Target, a gamma-glutamylcyclotransferase family protein from Bacillaceae: MTTYYVFCYGTLRKNQANHHVLSGAICISEYCWVKGTLFDTKRGYPVLHKIDKLDAVYGELYQVDKAGLHLLDELEGYTSCEANDNLYERMIQTVFTKQGELDAFVYIEGKNQSMCEMYIKSGDWNTYCSQEQ

Starting design, a 71-residue minibinder: SASEEAKREAVRALARYQDRMPGVTDSDIAAIGFADDEERERVARRIIEKYLDILGEAAEEVREALEALLQ

This is the structural model for those sequences.
Amino acid sequence: MTTYYVFCYGTLRKNQANHHVLSGAICISEYCWVKGTLFDTKRGYPVLHKIDKLDAVYGELYQVDKAGLHLLDELEGYTSCEANDNLYERMIQTVFTKQGELDAFVYIEGKNQSMCEMYIKSGDWNTYCSQEQ
Amino acid sequence: SASEEAKREAVRALARYQDRMPGVTDSDIAAIGFADDEERERVARRIIEKYLDILGEAAEEVREALEALLQ
């Protein structure tokens, strides 16, 4: 059975609004990171951007099957690599964990989207959300 | 030992300025975030010593973050 690694930095994380979409997934790491820059979209979710100066963006790593990946694609507004209106692009990125590096899917800002409203200095959506209280 | 906040800040700063410090690898940055205190301090001291001039001018943020780990 084919499975996929997916890095989650936003609403799919534990204790976040969409975590239930990962109910069938295996959590591989609860604390890991990718190179990138995190922004608040001001729409209730974050966006990962790959621009000039890259920070650390913190998240969690999950293993899903093909059906699980399709559910994530639907949630993230991704249809194919050729589509011009994807909300997020699904890309392979290196993920750094306590056990080492591995490649995983990450949903990053779509090719023709402009969602980067507010820079999140911490690179951590959970920390950012708790400080907004 | 170093707080989680201090470790996160150091990782962020190193990742941000990594292009200015070609001897700092992704593995070095991962060690700052995930290694035990002894390894983290060893890596932090090595980076400070090697890049003293850059850290004193353009990347002062990195120097401050790494020195916070060595408290």
């Amino acid at each position: 059975m084919t499975t996929y690694y997916v890095f989650c930095y936003g609403t799919l994380r534990k204790n976040q609004a969409n975590h239930h979409v990962l109910s069938g997934a295996i959590c591989i790491s609860e604390y890991c990171w990718v190179k990138g820059t995190l922004f608040d979209t001001k729409r209730g979710y974050p966006v990962l951007h790959k621009i000039d100066k890259l920070d650390a963006v913190y998240g969690e790593l999950y293993q899903v099957d093909k059906a699980g990946l399709h559910l994530l694609d639907e949630l993230e507004g991704y249809t194919s690599c050729e589509a011009n209106d994807n909300l997020y692009e699904r890309m392979i990125q290196t993920v750094f964990t306590k056990q080492g590096e591995l490649d995983a899917f990450v949903y990053i800002e779509g090719k023709n989207q402009s969602m980067c409203e507010m820079y999140i200095k911490s690179g951590d959506w959970n920390t950012y959300c708790s400080q907004e209280q | 030992s170093a707080s989680e906040e201090a470790k996160r800040e150091a990782v962020r700063a190193l990742a941000r300025y990594q292009d200015r410090m070609p001897g700092v690898t992704d593995s070095d940055i991962a060690a700052i975030g995930f290694a035990d205190d002894e390894e983290r301090e060893r890596v932090a001291r090595r980076i400070i010593e090697k890049y003293l001039d850059i850290l004193g001018e353009a990347a002062e943020e990195v120097r401050e973050a790494l020195e916070a780990l060595l408290q």

The site spans strands and loops of the target. It comprises an aromatic patch (Y31, W33, Y58, F96) and a set of charged residues that includes K35, K53, D55, K121 and D124. The binder meets it with helix 1 (R8, V11, R12, A15, R16, Q18) and helix 2 (D26, I29, F34). All structures and binding outcomes described here are computed, not measured.

## Design 1: A15V

Binder A15, on helix 1, rests against target D55. Relative to the starting design, A15V is predicted to strengthen the association greatly. Valine keeps the D55 contact and also reaches target K35, so its branched side chain probably fills space that alanine leaves empty. The gain comes although binder R8 loses a hydrogen bond to target Y31 and binder I29 loses contact with target W33. This design becomes the running best.

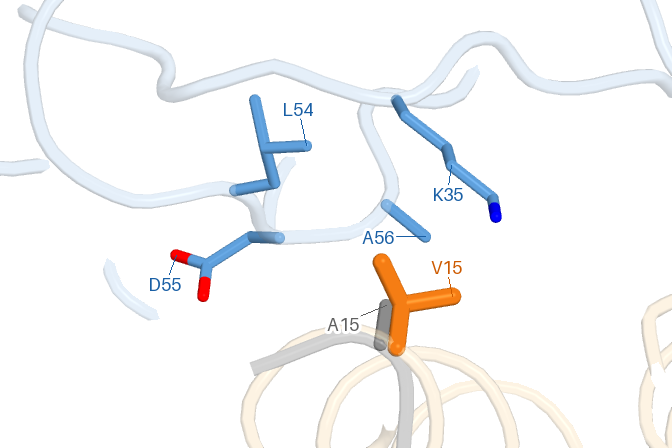
A15V, with the old side chain in gray, the new one in orange, and target K35, L54, D55 and A56 in blue. Only one of the repeated predictions is pictured each time, with dashes for its possible hydrogen bonds; the text follows the consensus of the predictions, so the two can differ.

## Design 2: R8M, V15N and R16L

Binder R8 lies against target Y31 and Y58 and forms a salt bridge with target D124. Binder V15 touches target K35 and D55, and binder R16 pairs with that same aspartate. Engineered into the running best, R8M, V15N and R16L sharply loosen predicted binding. The new residues keep much the same neighbours, but both salt bridges disappear and a polar amide replaces the valine. Any of these changes could contribute, and none is kept.

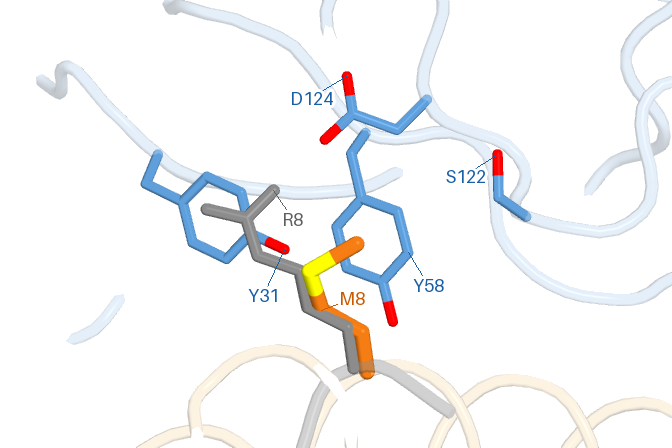
R8M beside target Y31, Y58, S122 and D124.

## Design 3: R16H

Besides pairing with target D55, binder R16 leans on target K53. Predicted binding by the R16H variant resembles that of the running best. Histidine retains the K53 contact and hydrogen bonds to D55, suggesting that a polar bond can stand in for the salt bridge. The running best keeps arginine.

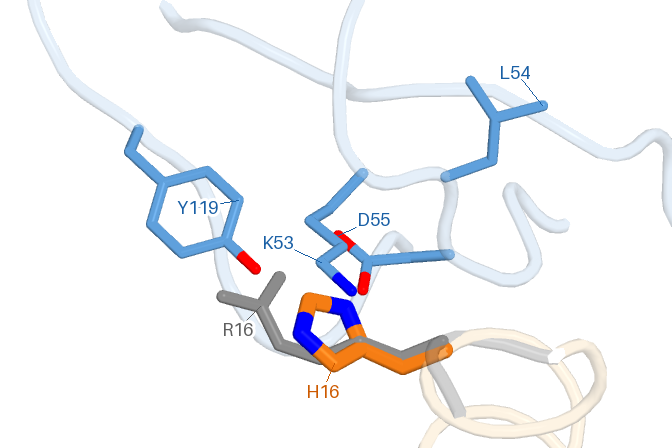
R16H with target K53, L54, D55 and Y119.

## Design 4: R16I

R16I replaces the same arginine, next to target K53 and D55, with a branched hydrophobic residue. Introduced into the binder, it gives a predicted affinity that is severely compromised. Isoleucine loses both contacts and only grazes target L54. Taken with the histidine result, this suggests that the position needs a side chain able to reach and bond to D55. The mutation is discarded.

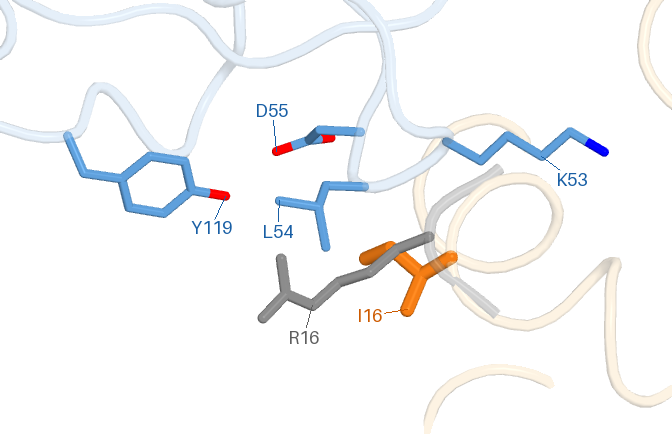
R16I with target K53, L54, D55 and Y119.

## Design 5: D26F

Binder D26, on helix 2, forms a salt bridge with target K35, touches target F96 and sits near the like charge of target E101. The D26F variant is predicted to bind far less tightly than the running best. It cannot be placed reliably on the target, so its contacts are unknown. Loss of the salt bridge and the bulk of the ring are both plausible causes. Aspartate stays.

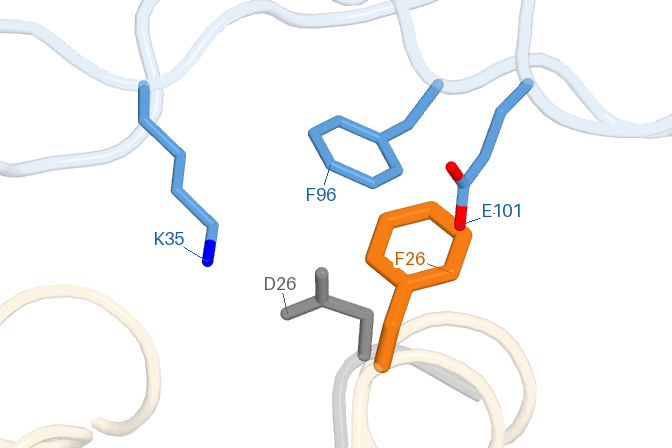
D26F, laid onto the earlier design's pose, near target K35, F96 and E101.

## Design 6: E4Y, R12M and F34E

Binder E4 only brushes target Y31, whereas binder R12 bonds to target D55, Y119 and the K121 backbone. Binder F34 nestles among target Y31, W33, F96, T97 and K98. When E4Y, R12M and F34E are introduced into the running best, predicted binding is greatly weakened. No dependable bound structure emerges. Placing a carboxylate in the aromatic patch and removing the arginine's polar bonds could each be costly, but the effects cannot be separated. All three mutations are dropped.

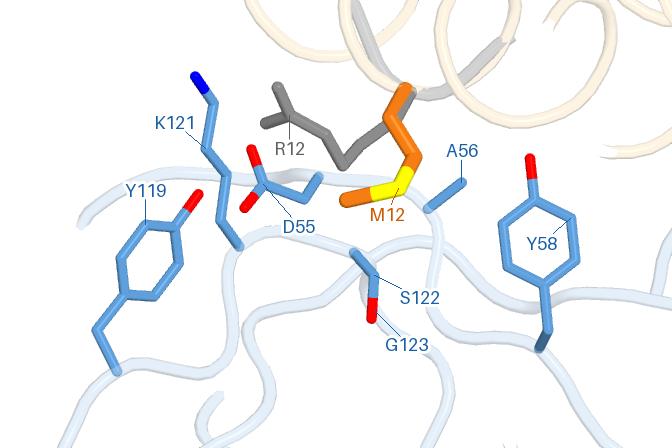
R12M, laid onto the earlier design's pose, with target residues including D55, Y119 and K121.

## Design 7: G33A

Binder G33, on helix 2, makes only glancing contact with target Y31 and W33. Relative to the running best, G33A is predicted to weaken the association greatly. Alanine touches the same rings just as lightly, and binder I29 regains contact with target W33, so the contacts do not explain the loss. There may be too little room for a methyl group here. Glycine is retained.

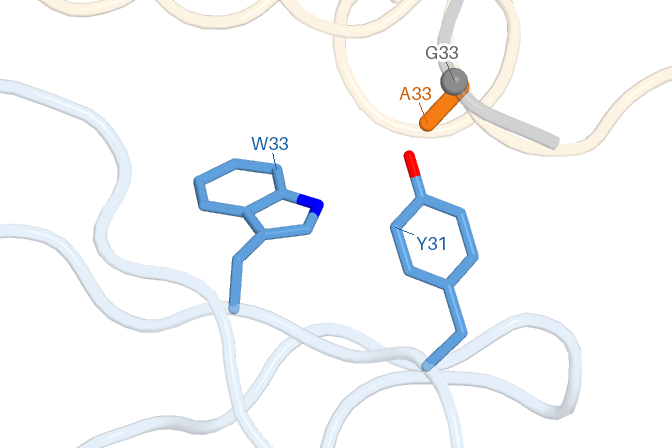
G33A next to target Y31 and W33.

## Design 8: E9R

Binder E9 lies on helix 1 but has no consistent contact with the target. Engineered into the running best, the E9R mutation loosens predicted binding. Arginine finds no partner on the target either, and binder R16 gains a hydrogen bond to target Y119, which leaves the decline unexplained. One possibility is that another positive charge near binder R8, R12 and R16 destabilizes the helix. The mutation is not kept.

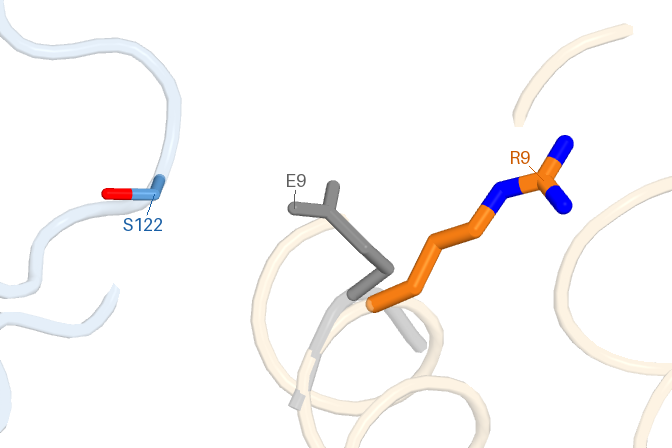
E9R shown with target S122.

## Design 9: A30M

Binder A30, on helix 2, scarcely reaches target W33. Predicted binding by the A30M variant surpasses that of the running best. Methionine extends across target W33, F96, G100 and E101, although binder R12 loses a contact with target S122. The long, flexible, nonpolar side chain probably helps by covering aromatic surface that alanine leaves exposed. A30M joins A15V in the running best.

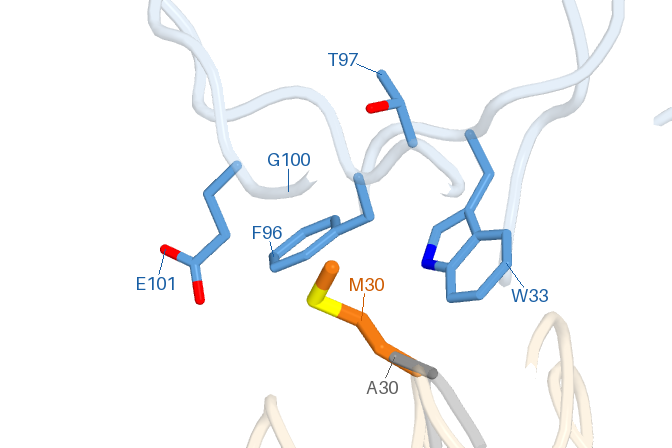
A30M with target W33, F96, T97, G100 and E101.

## Design 10: D26E

D26E adds one methylene to the binder acid that pairs with target K35 and touches target F96. Introduced into the binder, it gives a lower predicted affinity. Both interactions survive, but others shift: binder R12 trades its hydrogen bond to target Y119 for contact with target S122, and binder M30 leaves target E101. Binder E61 also gains a salt bridge with target K121. Charge alone thus seems insufficient, and the shorter acid may fit better. Aspartate stays.

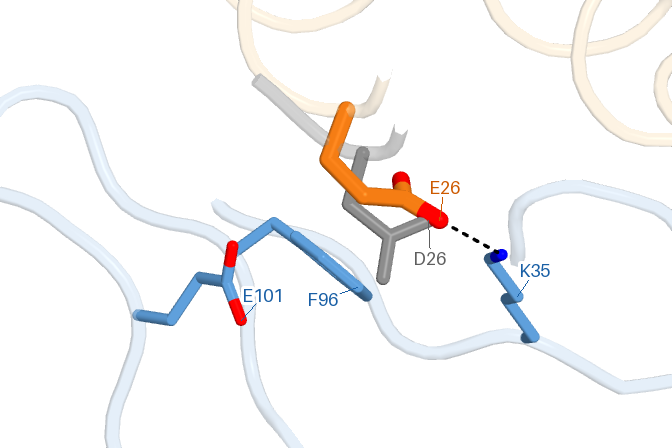
D26E beside target K35, F96 and E101.

## Design 11: R8K, R16K and D26G

Binder R8, R16 and D26 form salt bridges with target D124, D55 and K35, respectively. The variant carrying R8K, R16K and D26G is expected to bind far less tightly than the running best. Its placement on the target is uncertain. Lysine keeps arginine's charge but has less reach and hydrogen-bonding capacity, while glycine removes the acid and may loosen helix 2. No single mutation can be blamed, and none is carried forward.

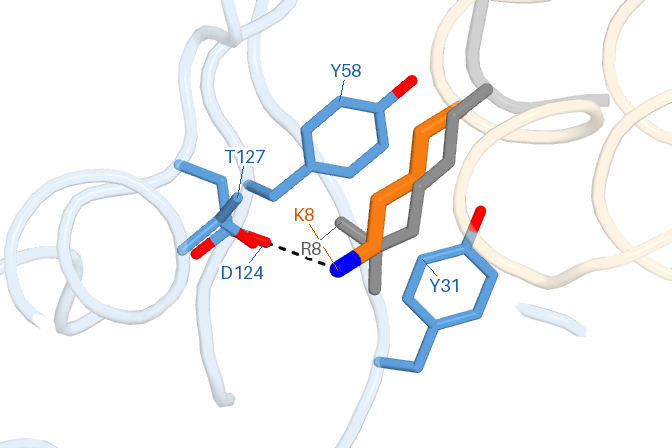
R8K with target Y31, Y58, D124 and T127.

## Design 12: D26Q

D26Q puts a neutral amide in place of the binder's charged partner for target K35. When it is introduced into the running best, predicted binding is greatly weakened. Glutamine still touches target F96, but the salt bridge becomes a hydrogen bond. As with glutamate, binder R12 loses its bond to target Y119 and binder M30 its contact with target E101. Because the similarly sized glutamate costs less, the negative charge probably matters. The running best is unchanged.

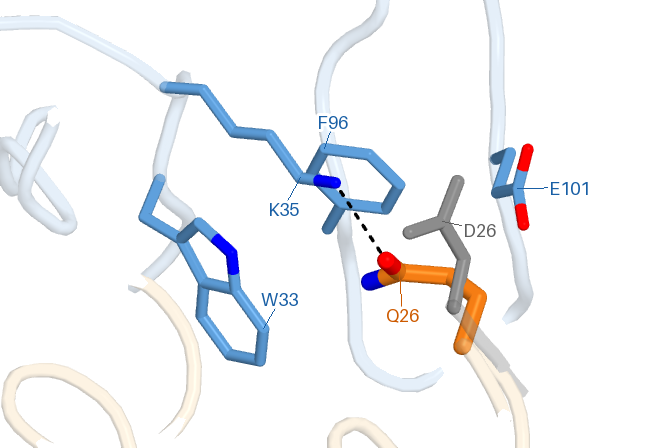
D26Q near target W33, K35, F96 and E101.

## Design 13: R12Q, A35G and A68P

Binder R12 pairs with target D55 and bonds to target Y119 and the K121 backbone, but lies close to that lysine's positive charge. Binder A35, in a loop, and A68, on helix 4, have no lasting target contacts. Relative to the running best, R12Q, A35G and A68P together strengthen the predicted association.

Glutamine lies against target D55 and A56 and hydrogen bonds to the backbones of target A56 and S122. Nearby, binder V11 gains contact with target Y58, binder V15 reaches target A56, and binder R16 bonds to the target K121 backbone. Less repulsion at position 12 may let helix 1 settle more closely. Binder G35 and P68 remain off the interface but could affect the fold, so the gain belongs to the set. All three enter the running best.

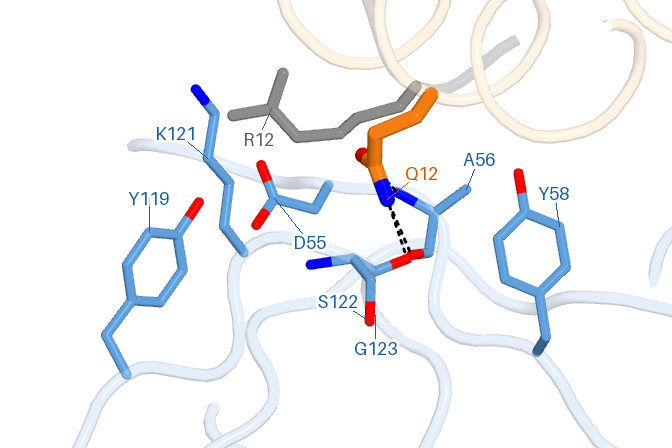
R12Q among target residues including D55, A56, Y119, K121 and S122.

## Design 14: R42E

Binder R42, on helix 3, makes no persistent contact with the target. Engineered into the running best, the R42E mutation roughly preserves predicted binding. Glutamate is likewise unengaged, which probably explains why the charge reversal is tolerated. It is not adopted.

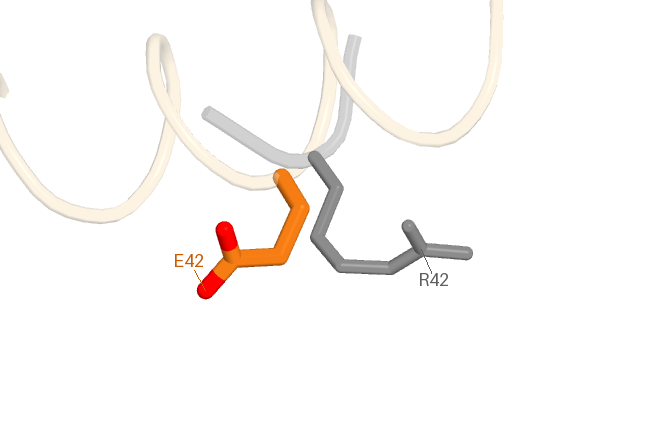
R42E, with no target residue close enough to be drawn.

## Design 15: V15R

Binder V15 now sits against target K35, D55 and A56. Predicted binding by the V15R variant trails that of the running best by a wide margin. Arginine keeps these neighbours and bonds to the target K53 backbone, but it brings a positive charge next to target K35, which loses its hydrogen bond with binder Q18. Repulsion and crowding likely outweigh the added bond. Valine stays.

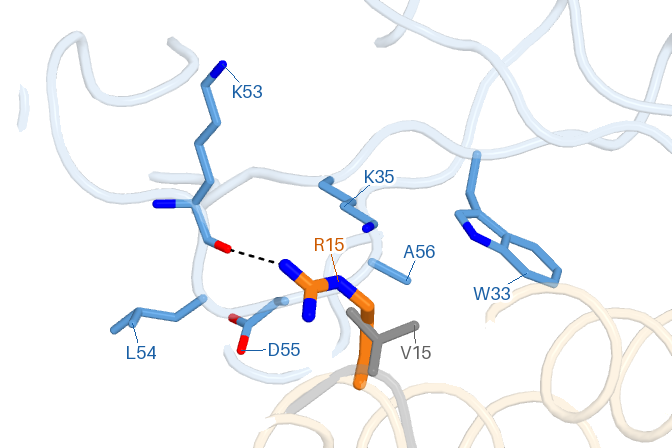
V15R with target residues including K35, K53, D55 and A56.

## Design 16: V15A

V15A restores the binder's original residue at the position facing target K35, D55 and A56. The reversion gives a reduced predicted affinity. Alanine touches D55 and A56 but no longer reaches K35, mirroring design 1 and supporting the inference that valine helps by filling the space beside this lysine. Valine is again retained.

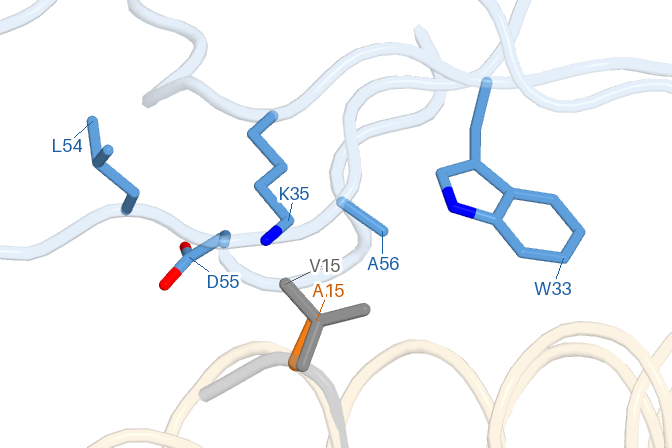
V15A with target W33, K35, L54, D55 and A56.

## Design 17: R16A

Binder R16 pairs with target D55, bonds to the target K121 backbone, and lies against target K53 and K121 despite their like charge. The R16A variant is predicted to bind less tightly than the running best. Alanine, like isoleucine, makes only marginal contact with target L54. Relief from the neighbouring lysines apparently does not repay the lost interactions, and arginine is kept.

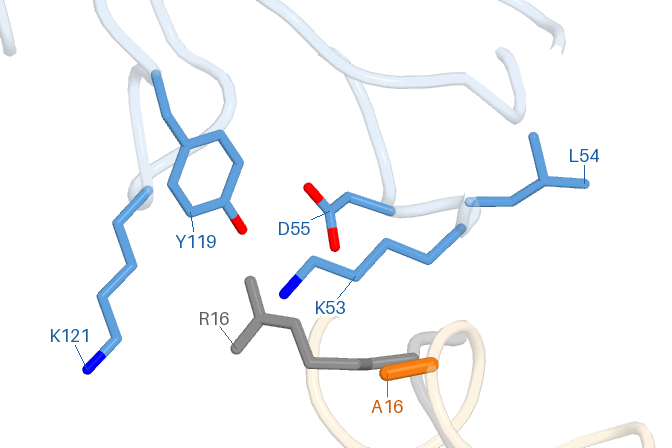
R16A with target K53, L54, D55, Y119 and K121.

## The final design and what the target favors

The best design overall is design 13: SASEEAKREAVQALVRYQDRMPGVTDSDIMAIGFGDDEERERVARRIIEKYLDILGEAAEEVREALEPLLQ

It carries R12Q, A15V, A30M, A35G and A68P. Its interface is modelled with confidence, and it is predicted to bind far better than the starting design.

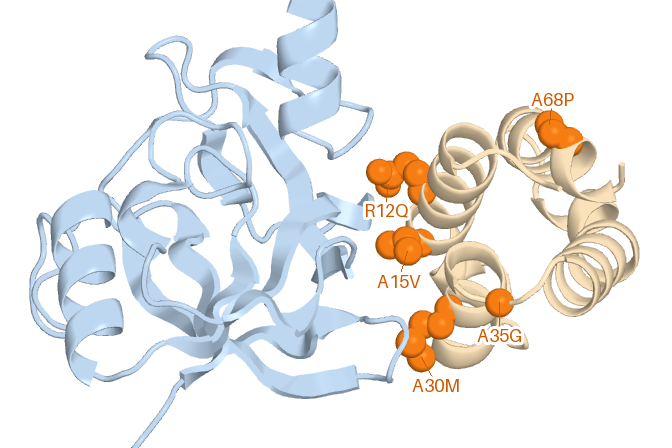
The final complex, with the target in pale blue, the binder in pale orange, and side chains that differ from the start as orange spheres.

The predictions favor nonpolar coverage of the target's aromatic patch, supplied by binder V11, I29, M30 and F34, together with a compact, branched hydrophobic residue at position 15 beside target K35. Valine at 15 and methionine at 30 have the clearest support, since each improves predicted binding as a single mutation.

Around this core, they favor aspartate at binder position 26 to pair with target K35, and arginine or histidine at 16 to bond to target D55. The best design also has R8 pairing with target D124, Q12 bonding to the target backbone and Q18 bonding to target K35, although positions 8 and 12 are varied only in combination and 18 not at all.

The changes to avoid in the binder are alanine or a bulky positive residue at 15, a nonpolar residue at 16, and a longer or uncharged residue at 26. The predictions also disfavor G33A and E9R, showing that positions with little direct contact are not always free to change.